# Fitting a minibinder to an aromatic, charge-studded surface

A surface made largely of loops, with aromatic rings lying among lysines and glutamates, poses a double chemical problem. A binder must cover the rings while leaving nearby charges either paired or in water. The target here, a gamma-glutamylcyclotransferase family protein from Campylobacterota, presented such a surface to a 63-residue minibinder.

Target sequence: MCYKLFVYGTLKKGLCNHFYLHEATFLGEAITLQAYPLIAPKRWYPYLIDKPGKGKRIRGELYALNLATLKQIDRLEEHPRYYKRKVIEILVNGKRQEAFTYFFASFIPYWEFTFLEEFPSKEE

Starting binder sequence: RPPRPRGAPTRAAKERVELIRRLVKQHGMKDVTITTGPEGEVPIVNISEENAELLERLLQALQ

Folding the sequences together gives this model.
Amino acid sequence: MCYKLFVYGTLKKGLCNHFYLHEATFLGEAITLQAYPLIAPKRWYPYLIDKPGKGKRIRGELYALNLATLKQIDRLEEHPRYYKRKVIEILVNGKRQEAFTYFFASFIPYWEFTFLEEFPSKEE
Amino acid sequence: RPPRPRGAPTRAAKERVELIRRLVKQHGMKDVTITTGPEGEVPIVNISEENAELLERLLQALQ
């Protein structure tokens, strides 16, 4: 069975956890249809907050992957306790698709931090 | 999420945790756990959705 995963953080190309996607197929750069708060208080890793309509539309990457890979990433993200996997809508090459992504599962005072469009931020 | 160094809570994070703890107590919120992020950079609160919405409103009103 084939699953689609939108990644916005350390799983992206060139970042420290990308190797979890070694068997996945890259489908393209993507952007979320809705806005979400994306914050990175210490710049090492981001938090994506499930507050649709707040923050910015998030730039990331879309992958196709199998169940075994999805389960490994669930373990990395400690789903469902620390990050909760949910379906969202994204745009890839101007076309709507559904994909899983990981939202932080706990309350953070996200409004106190700069909202990012992508991680790592290009603004310094 | 990456492997990360462990760090003590920042002074700002400690003050925020104490404020959240007081609001939780004042409003009778149950089953609340308060920790900080991996580098002590932000409060992380395990809380019901209903109480999270109230907590957000209370914290924003104080800014």
């Amino acid at each position: 069975m084939c699953y689609k995963l939108f990644v916005y953080g350390t799983l992206k190309k060139g970042l420290c956890n990308h190797f979890y996607l070694h068997e996945a197929t890259f489908l393209g750069e993507a952007i979320t249809l809705q806005a979400y708060p994306l914050i990175a208080p210490k710049r090492w890793y981001p938090y994506l907050i499930d507050k649709p309509g707040k923050g910015k539309r998030i730039r990331g990457e879309l992958y196709a992957l199998n169940l075994a890979t999805l389960k490994q990433i669930d373990r990395l993200e400690e789903h469902p306790r620390y990050y909760k996997r949910k379906v969202i809508e994204i745009l890839v090459n101007g076309k709507r698709q559904e994909a899983f992504t990981y939202f932080f599962a706990s309350f953070i005072p996200y409004w106190e931090f700069t909202f990012l469009e992508e991680f790592p931020s290009k603004e310094e | 999420r990456p492997p990360r160094p462990r760090g003590a809570p920042t002074r700002a994070a400690k003050e925020r945790v104490e404020l959240i703890r007081r609001l939780v107590k004042q409003h009778g919120m149950k089953d609340v756990t308060i920790t900080t992020g991996p580098e002590g950079e932000v409060p992380i609160v395990n809380i019901s959705e209903e109480n999270a919405e109230l907590l957000e409103r209370l914290l924003q009103a104080l800014q």

All structures and binding changes described here were computational predictions, not experimental observations. Each mutant was compared with the parent sequence, meaning the best design up to that point.

## 1. R1P + Q60K

The binder's Arg1 formed a salt bridge with target Glu78 and backbone hydrogen bonds with target Thr10 and Asn17. Gln60, in the binder's second helix, rested on target Trp111. The pair was predicted to strengthen binding and entered the parent sequence.

Pro1 traded the polar contacts for packing against target Leu76. Lys60 stayed on Trp111, although it lay near the like charge of target Lys54. These contacts did not readily explain the gain.

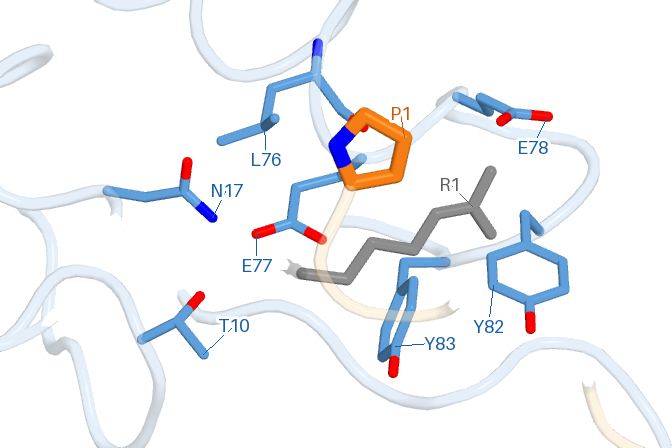
R1P, with the old side chain in gray, the new one in orange and target residues, including Thr10, Asn17, Leu76 and Glu78, in blue. In every panel, a dashed line is a polar contact in that particular model; the text counts only contacts that most of the models share.

## 2. P2Q + L59Q

Pro2, in the binder's opening loop, touched target Tyr45, while Leu59 in the second helix lay against target Phe107 and Trp111. This mutant was predicted to be strongly deleterious and was dropped.

It could not be placed reliably on the target. Polar amides were probably poor substitutes for hydrocarbon beside aromatic rings, though either mutation could have been responsible.

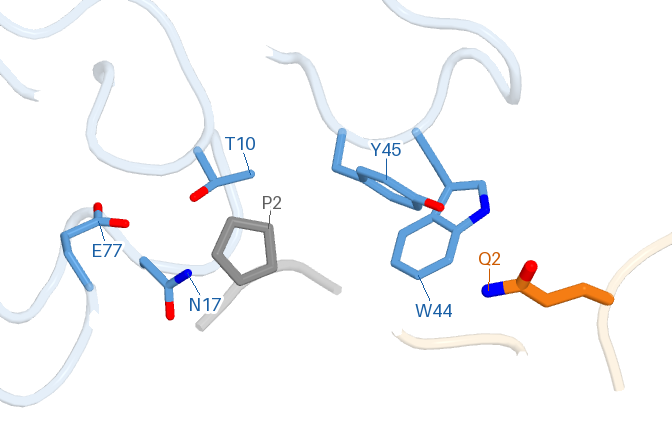
P2Q, laid onto the parent's pose, with target Thr10, Asn17, Trp44, Tyr45 and Glu77.

## 3. P38I + V42W

In the binder's central loop, Pro38 met target Tyr45, and Val42 nestled among target Tyr47, Ile108, Pro109 and Phe113. The mutations were predicted to weaken binding, so the parent sequence stood.

Ile38 only grazed target Lys42, and Trp42 lay against target Pro109 and Glu112. The binder's Glu41 also lost its packing with target Pro41 and its hydrogen bonds to both tyrosines. The indole may have been too large for valine's niche.

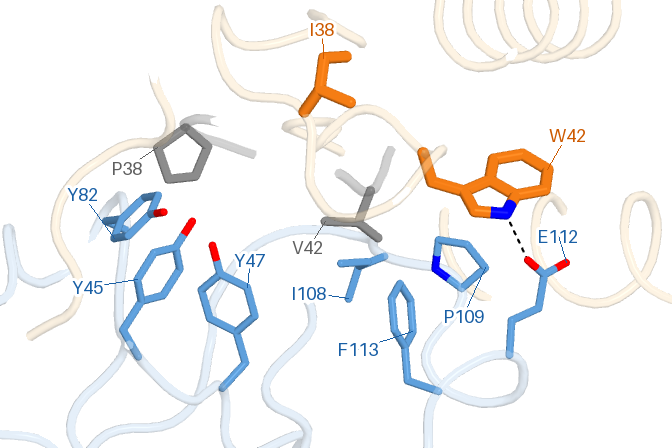
P38I + V42W, with target residues including Tyr45, Tyr47, Ile108, Pro109, Glu112 and Phe113.

## 4. E39A + E56M

Glu39, in the central loop, leaned on target Lys42 and Trp44. Glu56, in the second helix, paired with target Lys51, hydrogen-bonded to target Tyr110 and touched target Phe107 and Trp111. Replacing both was predicted to weaken binding greatly, and neither mutation was kept.

No dependable complex emerged. Methionine could offer packing but no salt bridge, and alanine had little reach, so either substitution might have been costly.

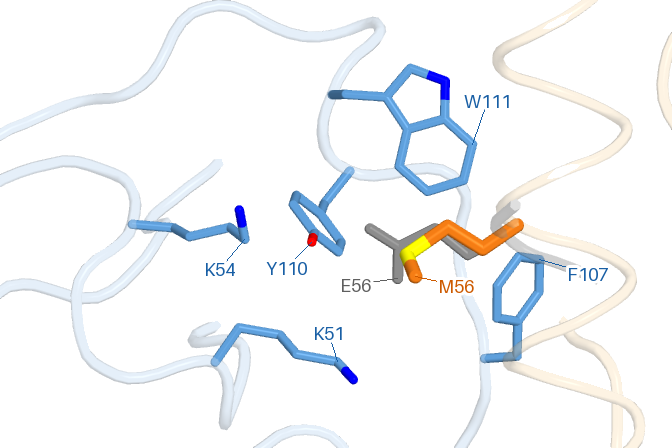
E56M, with target Lys51, Lys54, Phe107, Tyr110 and Trp111.

## 5. A52F + E56M

The binder's Ala52 brushed target Phe107, one helical turn from Glu56 and its polar links to target Lys51 and Tyr110. The combination was predicted to be highly deleterious and was set aside.

Its binding geometry was uncertain. Suspicion fell on E56M, shared with mutant 4, but that mutation was never tested alone, and Phe52 could also have crowded the interface.

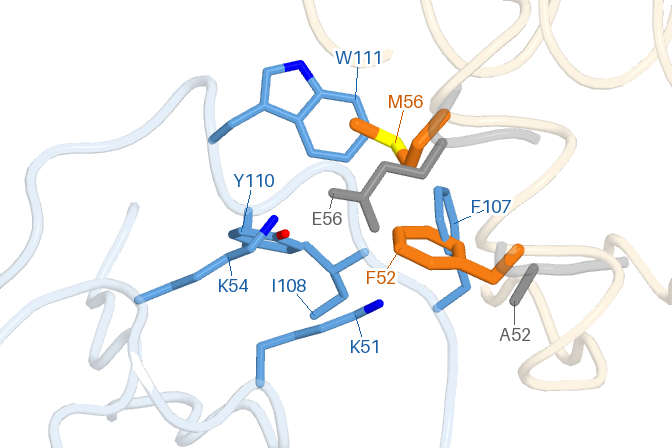
A52F + E56M, laid onto the parent's pose, with target residues including Lys51, Phe107, Tyr110 and Trp111.

## 6. R16I

Arg16 reached from the binder's first helix to form a salt bridge with target Glu112. This single mutation was predicted to weaken binding sharply, and arginine stayed.

Although the mutant had no trustworthy pose, the loss could be assigned to one position. Short, uncharged isoleucine could not replace the ion pair, which probably helped anchor the helix.

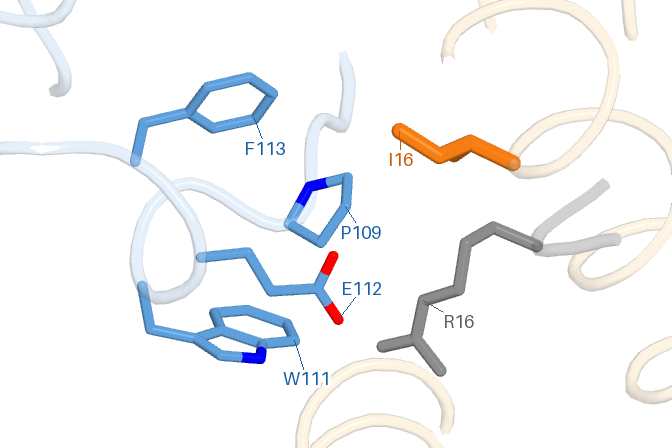
R16I, with target Pro109, Trp111, Glu112 and Phe113.

## 7. E39R

The binder's Glu39 lay alongside target Lys42 and Trp44. Reversing its charge was predicted to be deleterious, leaving the parent sequence unchanged.

Arg39 still touched the tryptophan but no longer met the lysine. Repulsion between positive side chains was a likely cause.

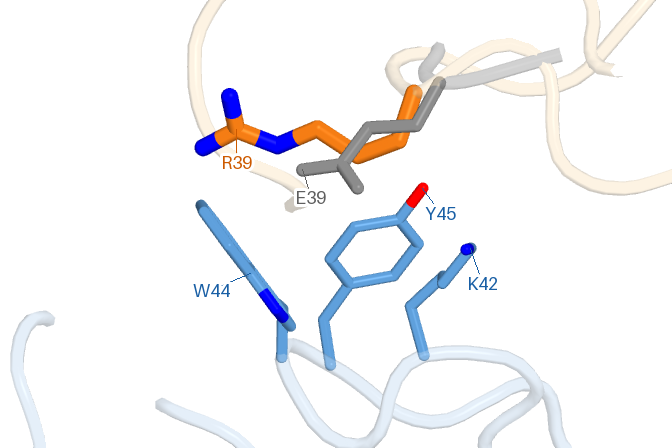
E39R, with target Lys42, Trp44 and Tyr45.

## 8. E41W

Glu41, in the central loop, sat against target Pro41 and Lys42 and hydrogen-bonded to target Tyr45 and Tyr47. Tryptophan was predicted to weaken binding severely and was not adopted.

Trp41 kept the packing but lost the hydrogen bonds. The binder's Pro1, Pro2 and Val42 also parted from target Leu76, Tyr45 and Tyr47, respectively. Exchanging a carboxylate for a bulky ring seemed to disturb the fit well beyond one position.

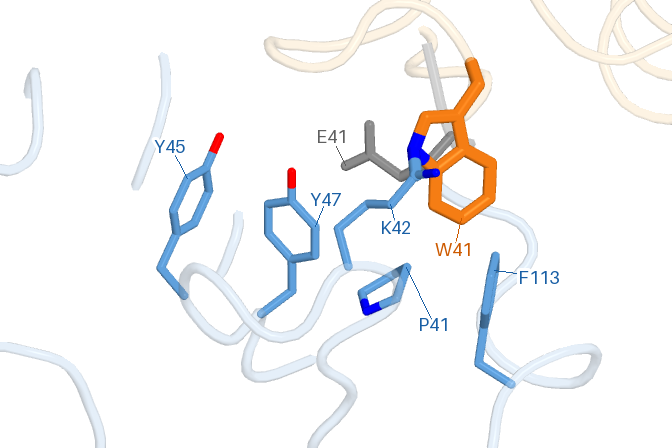
E41W, with target Pro41, Lys42, Tyr45, Tyr47 and Phe113.

## 9. A52E + Q63I

The binder's helical Ala52 and terminal Gln63 made only glancing contact with target Phe107 and Trp111, respectively. Together the mutations were predicted to be beneficial, and both were carried forward.

Glu52 settled against Phe107 and formed a salt bridge with target Lys51, while Ile63 remained peripheral. That made A52E the likelier contributor, without proving it. The central loop also adjusted: Glu41 lost its tyrosine hydrogen bonds, Glu39 gained one to target Tyr47, and Val42 exchanged target Pro109 for target Pro41.

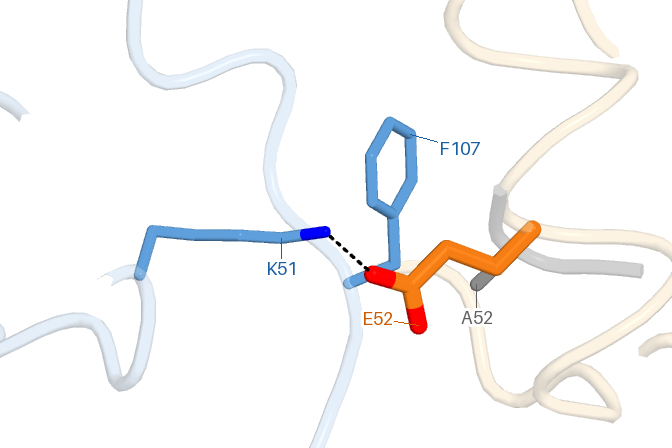
A52E, with target Lys51 and Phe107.

## 10. V42L + I63L

The binder's Val42 now sat among target Pro41, Tyr47, Ile108 and Phe113, whereas Ile63 scarcely reached target Trp111. These conservative mutations were predicted to be strongly deleterious and were discarded.

No reliable arrangement was found. Since position 63 made so little contact, position 42 was the stronger suspect. As in mutant 3, a side chain larger than valine may not have fitted.

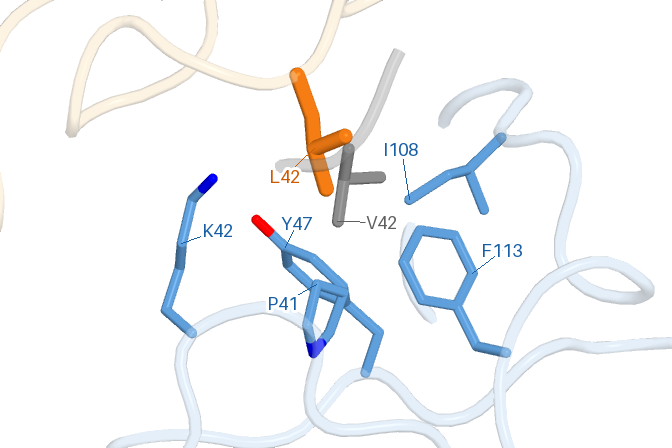
V42L, with target Pro41, Lys42, Tyr47, Ile108 and Phe113.

## 11. G37L + E41V

In the central loop, Gly37 lightly touched target Tyr47, and Glu41 lay against target Pro41 and Lys42, forming a salt bridge with the latter. The pair was predicted to weaken binding greatly and was not retained.

The binder shifted, with Leu37 on Tyr47 and Val41 against target Pro41, Ile108 and Phe113. Its Pro38 and Val42 both lost contacts. The new hydrophobic packing apparently could not repay these losses and the missing ion pair.

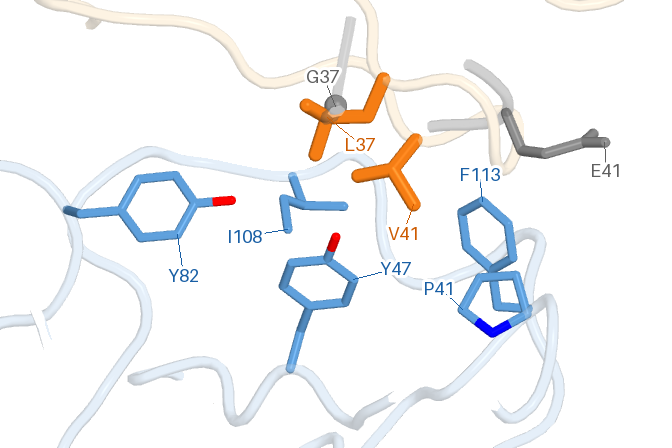
G37L + E41V, with the old binder laid onto the new pose, beside target Pro41, Tyr47, Tyr82, Ile108 and Phe113.

## 12. G37L + P43A

The binder's Gly37 skimmed target Tyr47, while Pro43, in its second strand, rested on target Pro109. This mutant was predicted to be deleterious, so the parent sequence remained.

Leu37 reached target Tyr47, Tyr82 and Phe104, Ala43 met Phe104, and the binder's Ile44 gained a backbone hydrogen bond with target Phe107. However, binder Pro38, Glu41 and Val42 left target Tyr45, Lys42 and Pro41, respectively. Glycine permits unusual backbone angles and proline restricts them, so either replacement could have reshaped the loop.

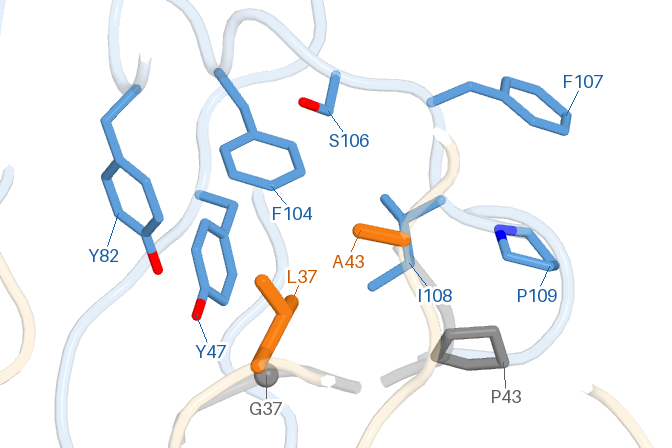
G37L + P43A, with target residues including Tyr47, Tyr82, Phe104, Phe107 and Pro109.

## 13. E39D + I44V

The binder's Glu39 touched target Trp44 and Tyr47, hydrogen-bonded to that tyrosine and made a backbone hydrogen bond with target Lys42. Ile44, in the second strand, covered target Phe104. Shortening both side chains was predicted to weaken binding, and neither mutation survived.

Val44 still met Phe104. Asp39 touched Lys42 and Trp44 and made a backbone hydrogen bond with target Tyr45, but lost Tyr47. Aspartate may have offered a suitable charge with too little reach.

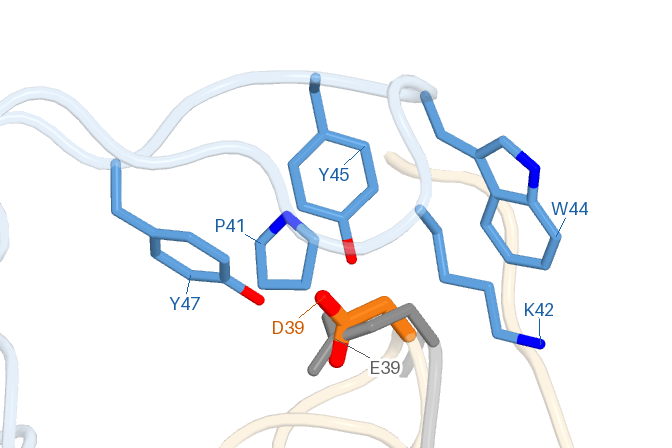
E39D, with target Pro41, Lys42, Trp44, Tyr45 and Tyr47.

## 14. R16L + P43A

The binder's Arg16 paired with target Glu112, and its Pro43 lay against target Pro109. Changing both was predicted to be severely deleterious, and the mutant was dropped.

Its position on the target was unresolved. Mutant 6 suggested that losing the salt bridge could have been enough, although P43A may have added to the damage.

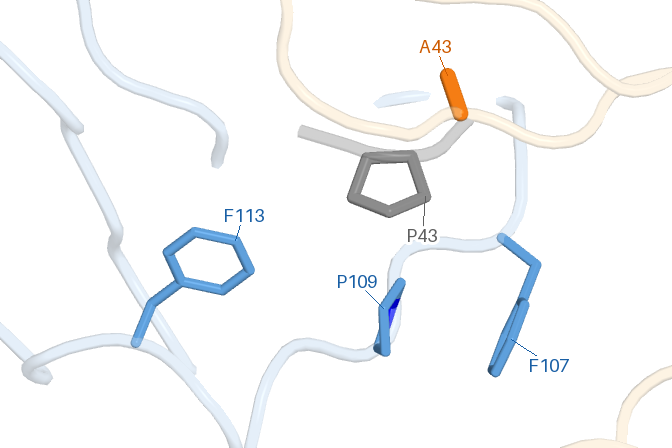
P43A, laid onto the parent's pose, with target Phe107, Pro109 and Phe113.

## 15. G7E

Gly7, in the binder's opening loop, had no persistent contact with the target. Glutamate there was predicted to strengthen binding and joined the parent sequence.

Glu7 formed a salt bridge with target Lys42 and lay against target Trp44, which the binder's Pro38 now touched too. Glutamate probably suited this spot because its carboxylate could meet the lysine while its methylene groups covered the ring.

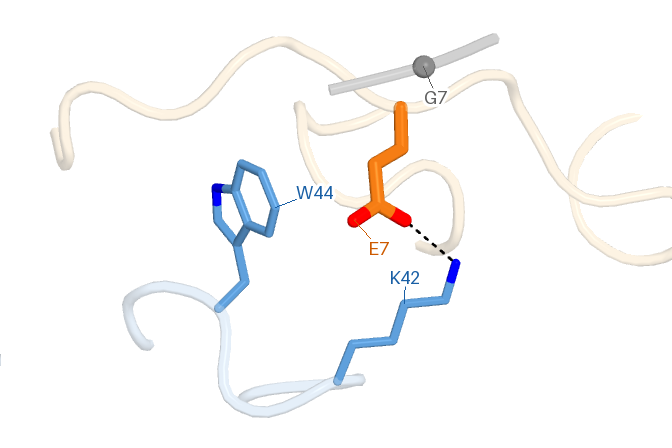
G7E, with target Lys42 and Trp44.

## 16. K25R

Lys25, in the binder's first helix, made no lasting contact with the target. The mutation was predicted to be essentially neutral, and lysine was kept.

Arg25 found no partner either, consistent with a position away from the interface tolerating a residue of the same charge.

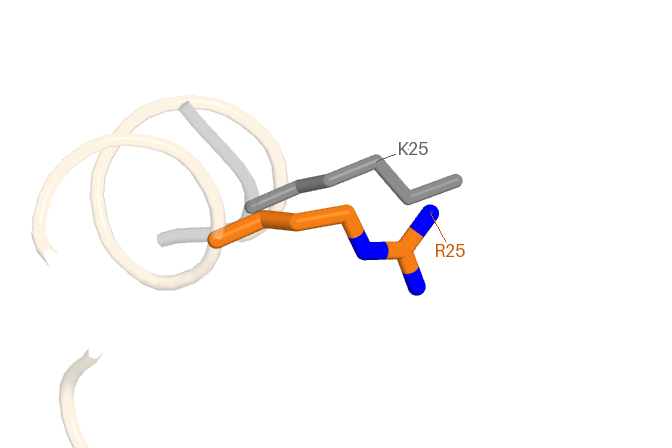
K25R, with no target residue near enough to be drawn.

## 17. E39D + P43A

The binder's Glu39 engaged target Lys42, Trp44 and Tyr47, while its Pro43 met target Pro109. The two mutations were predicted to weaken binding drastically and were not adopted.

No convincing pose was obtained. Both had appeared in mutants with weaker predicted binding, though never alone. Shortening a loop contact while loosening the adjoining strand may have compounded their costs.

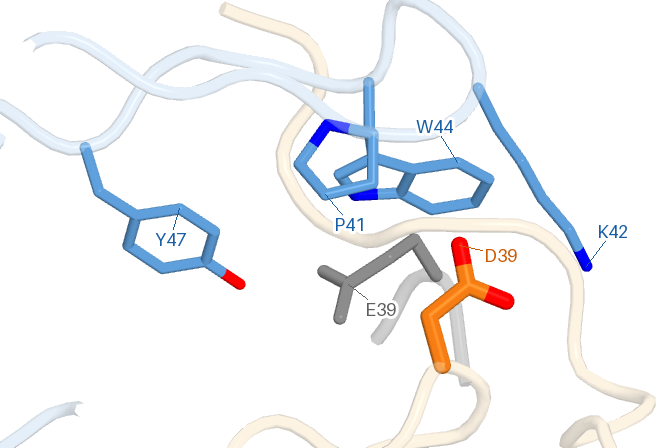
E39D, laid onto the parent's pose, with target Pro41, Lys42, Trp44 and Tyr47.

## The resulting design

Mutant 15 was the best overall. It carried R1P + G7E + A52E + Q60K + Q63I, which together were predicted to strengthen binding greatly over the starting binder.

Final binder sequence: PPPRPREAPTRAAKERVELIRRLVKQHGMKDVTITTGPEGEVPIVNISEENEELLERLLKALI

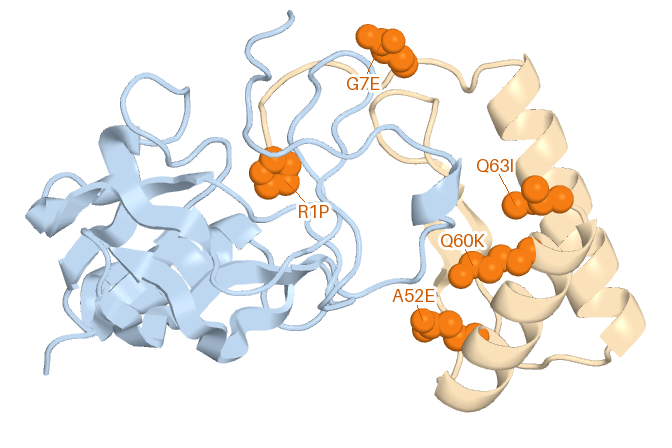
The whole final complex, with the target in pale blue, the binder in pale orange and side chains that differ from the start as orange spheres.

## What this target wants from a binder

The predictions favored close hydrophobic packing ringed by complementary charges. Compact binder Val42 fitted among target Pro41, Tyr47, Ile108 and Phe113. The binder's Pro43 and Ile44 covered target Pro109 and Phe104, and its Val45 paired backbones with target Phe107. Binder Leu55 and Leu59 covered that same ring, with Leu59 also reaching target Trp111.

Around this core, the predictions favored binder Arg16 opposite target Glu112, glutamates at binder positions 7, 39 and 41 around target Lys42, and glutamates at 52 and 56 beside target Phe107. Of those last two, only Glu56 kept its salt bridge to target Lys51 in the final model.

The predictions argued against hydrophobic replacements at binder positions 16 and 41 and a positive charge at 39. Less directly, through paired mutations, they discouraged enlarging Val42, shortening Glu39, neutralizing Glu56, making Pro2 or Leu59 polar, and replacing Gly37 or Pro43. The clearest predicted gain came from leaving the core intact and giving an unused position a side chain that could both pair with a charge and rest on a ring.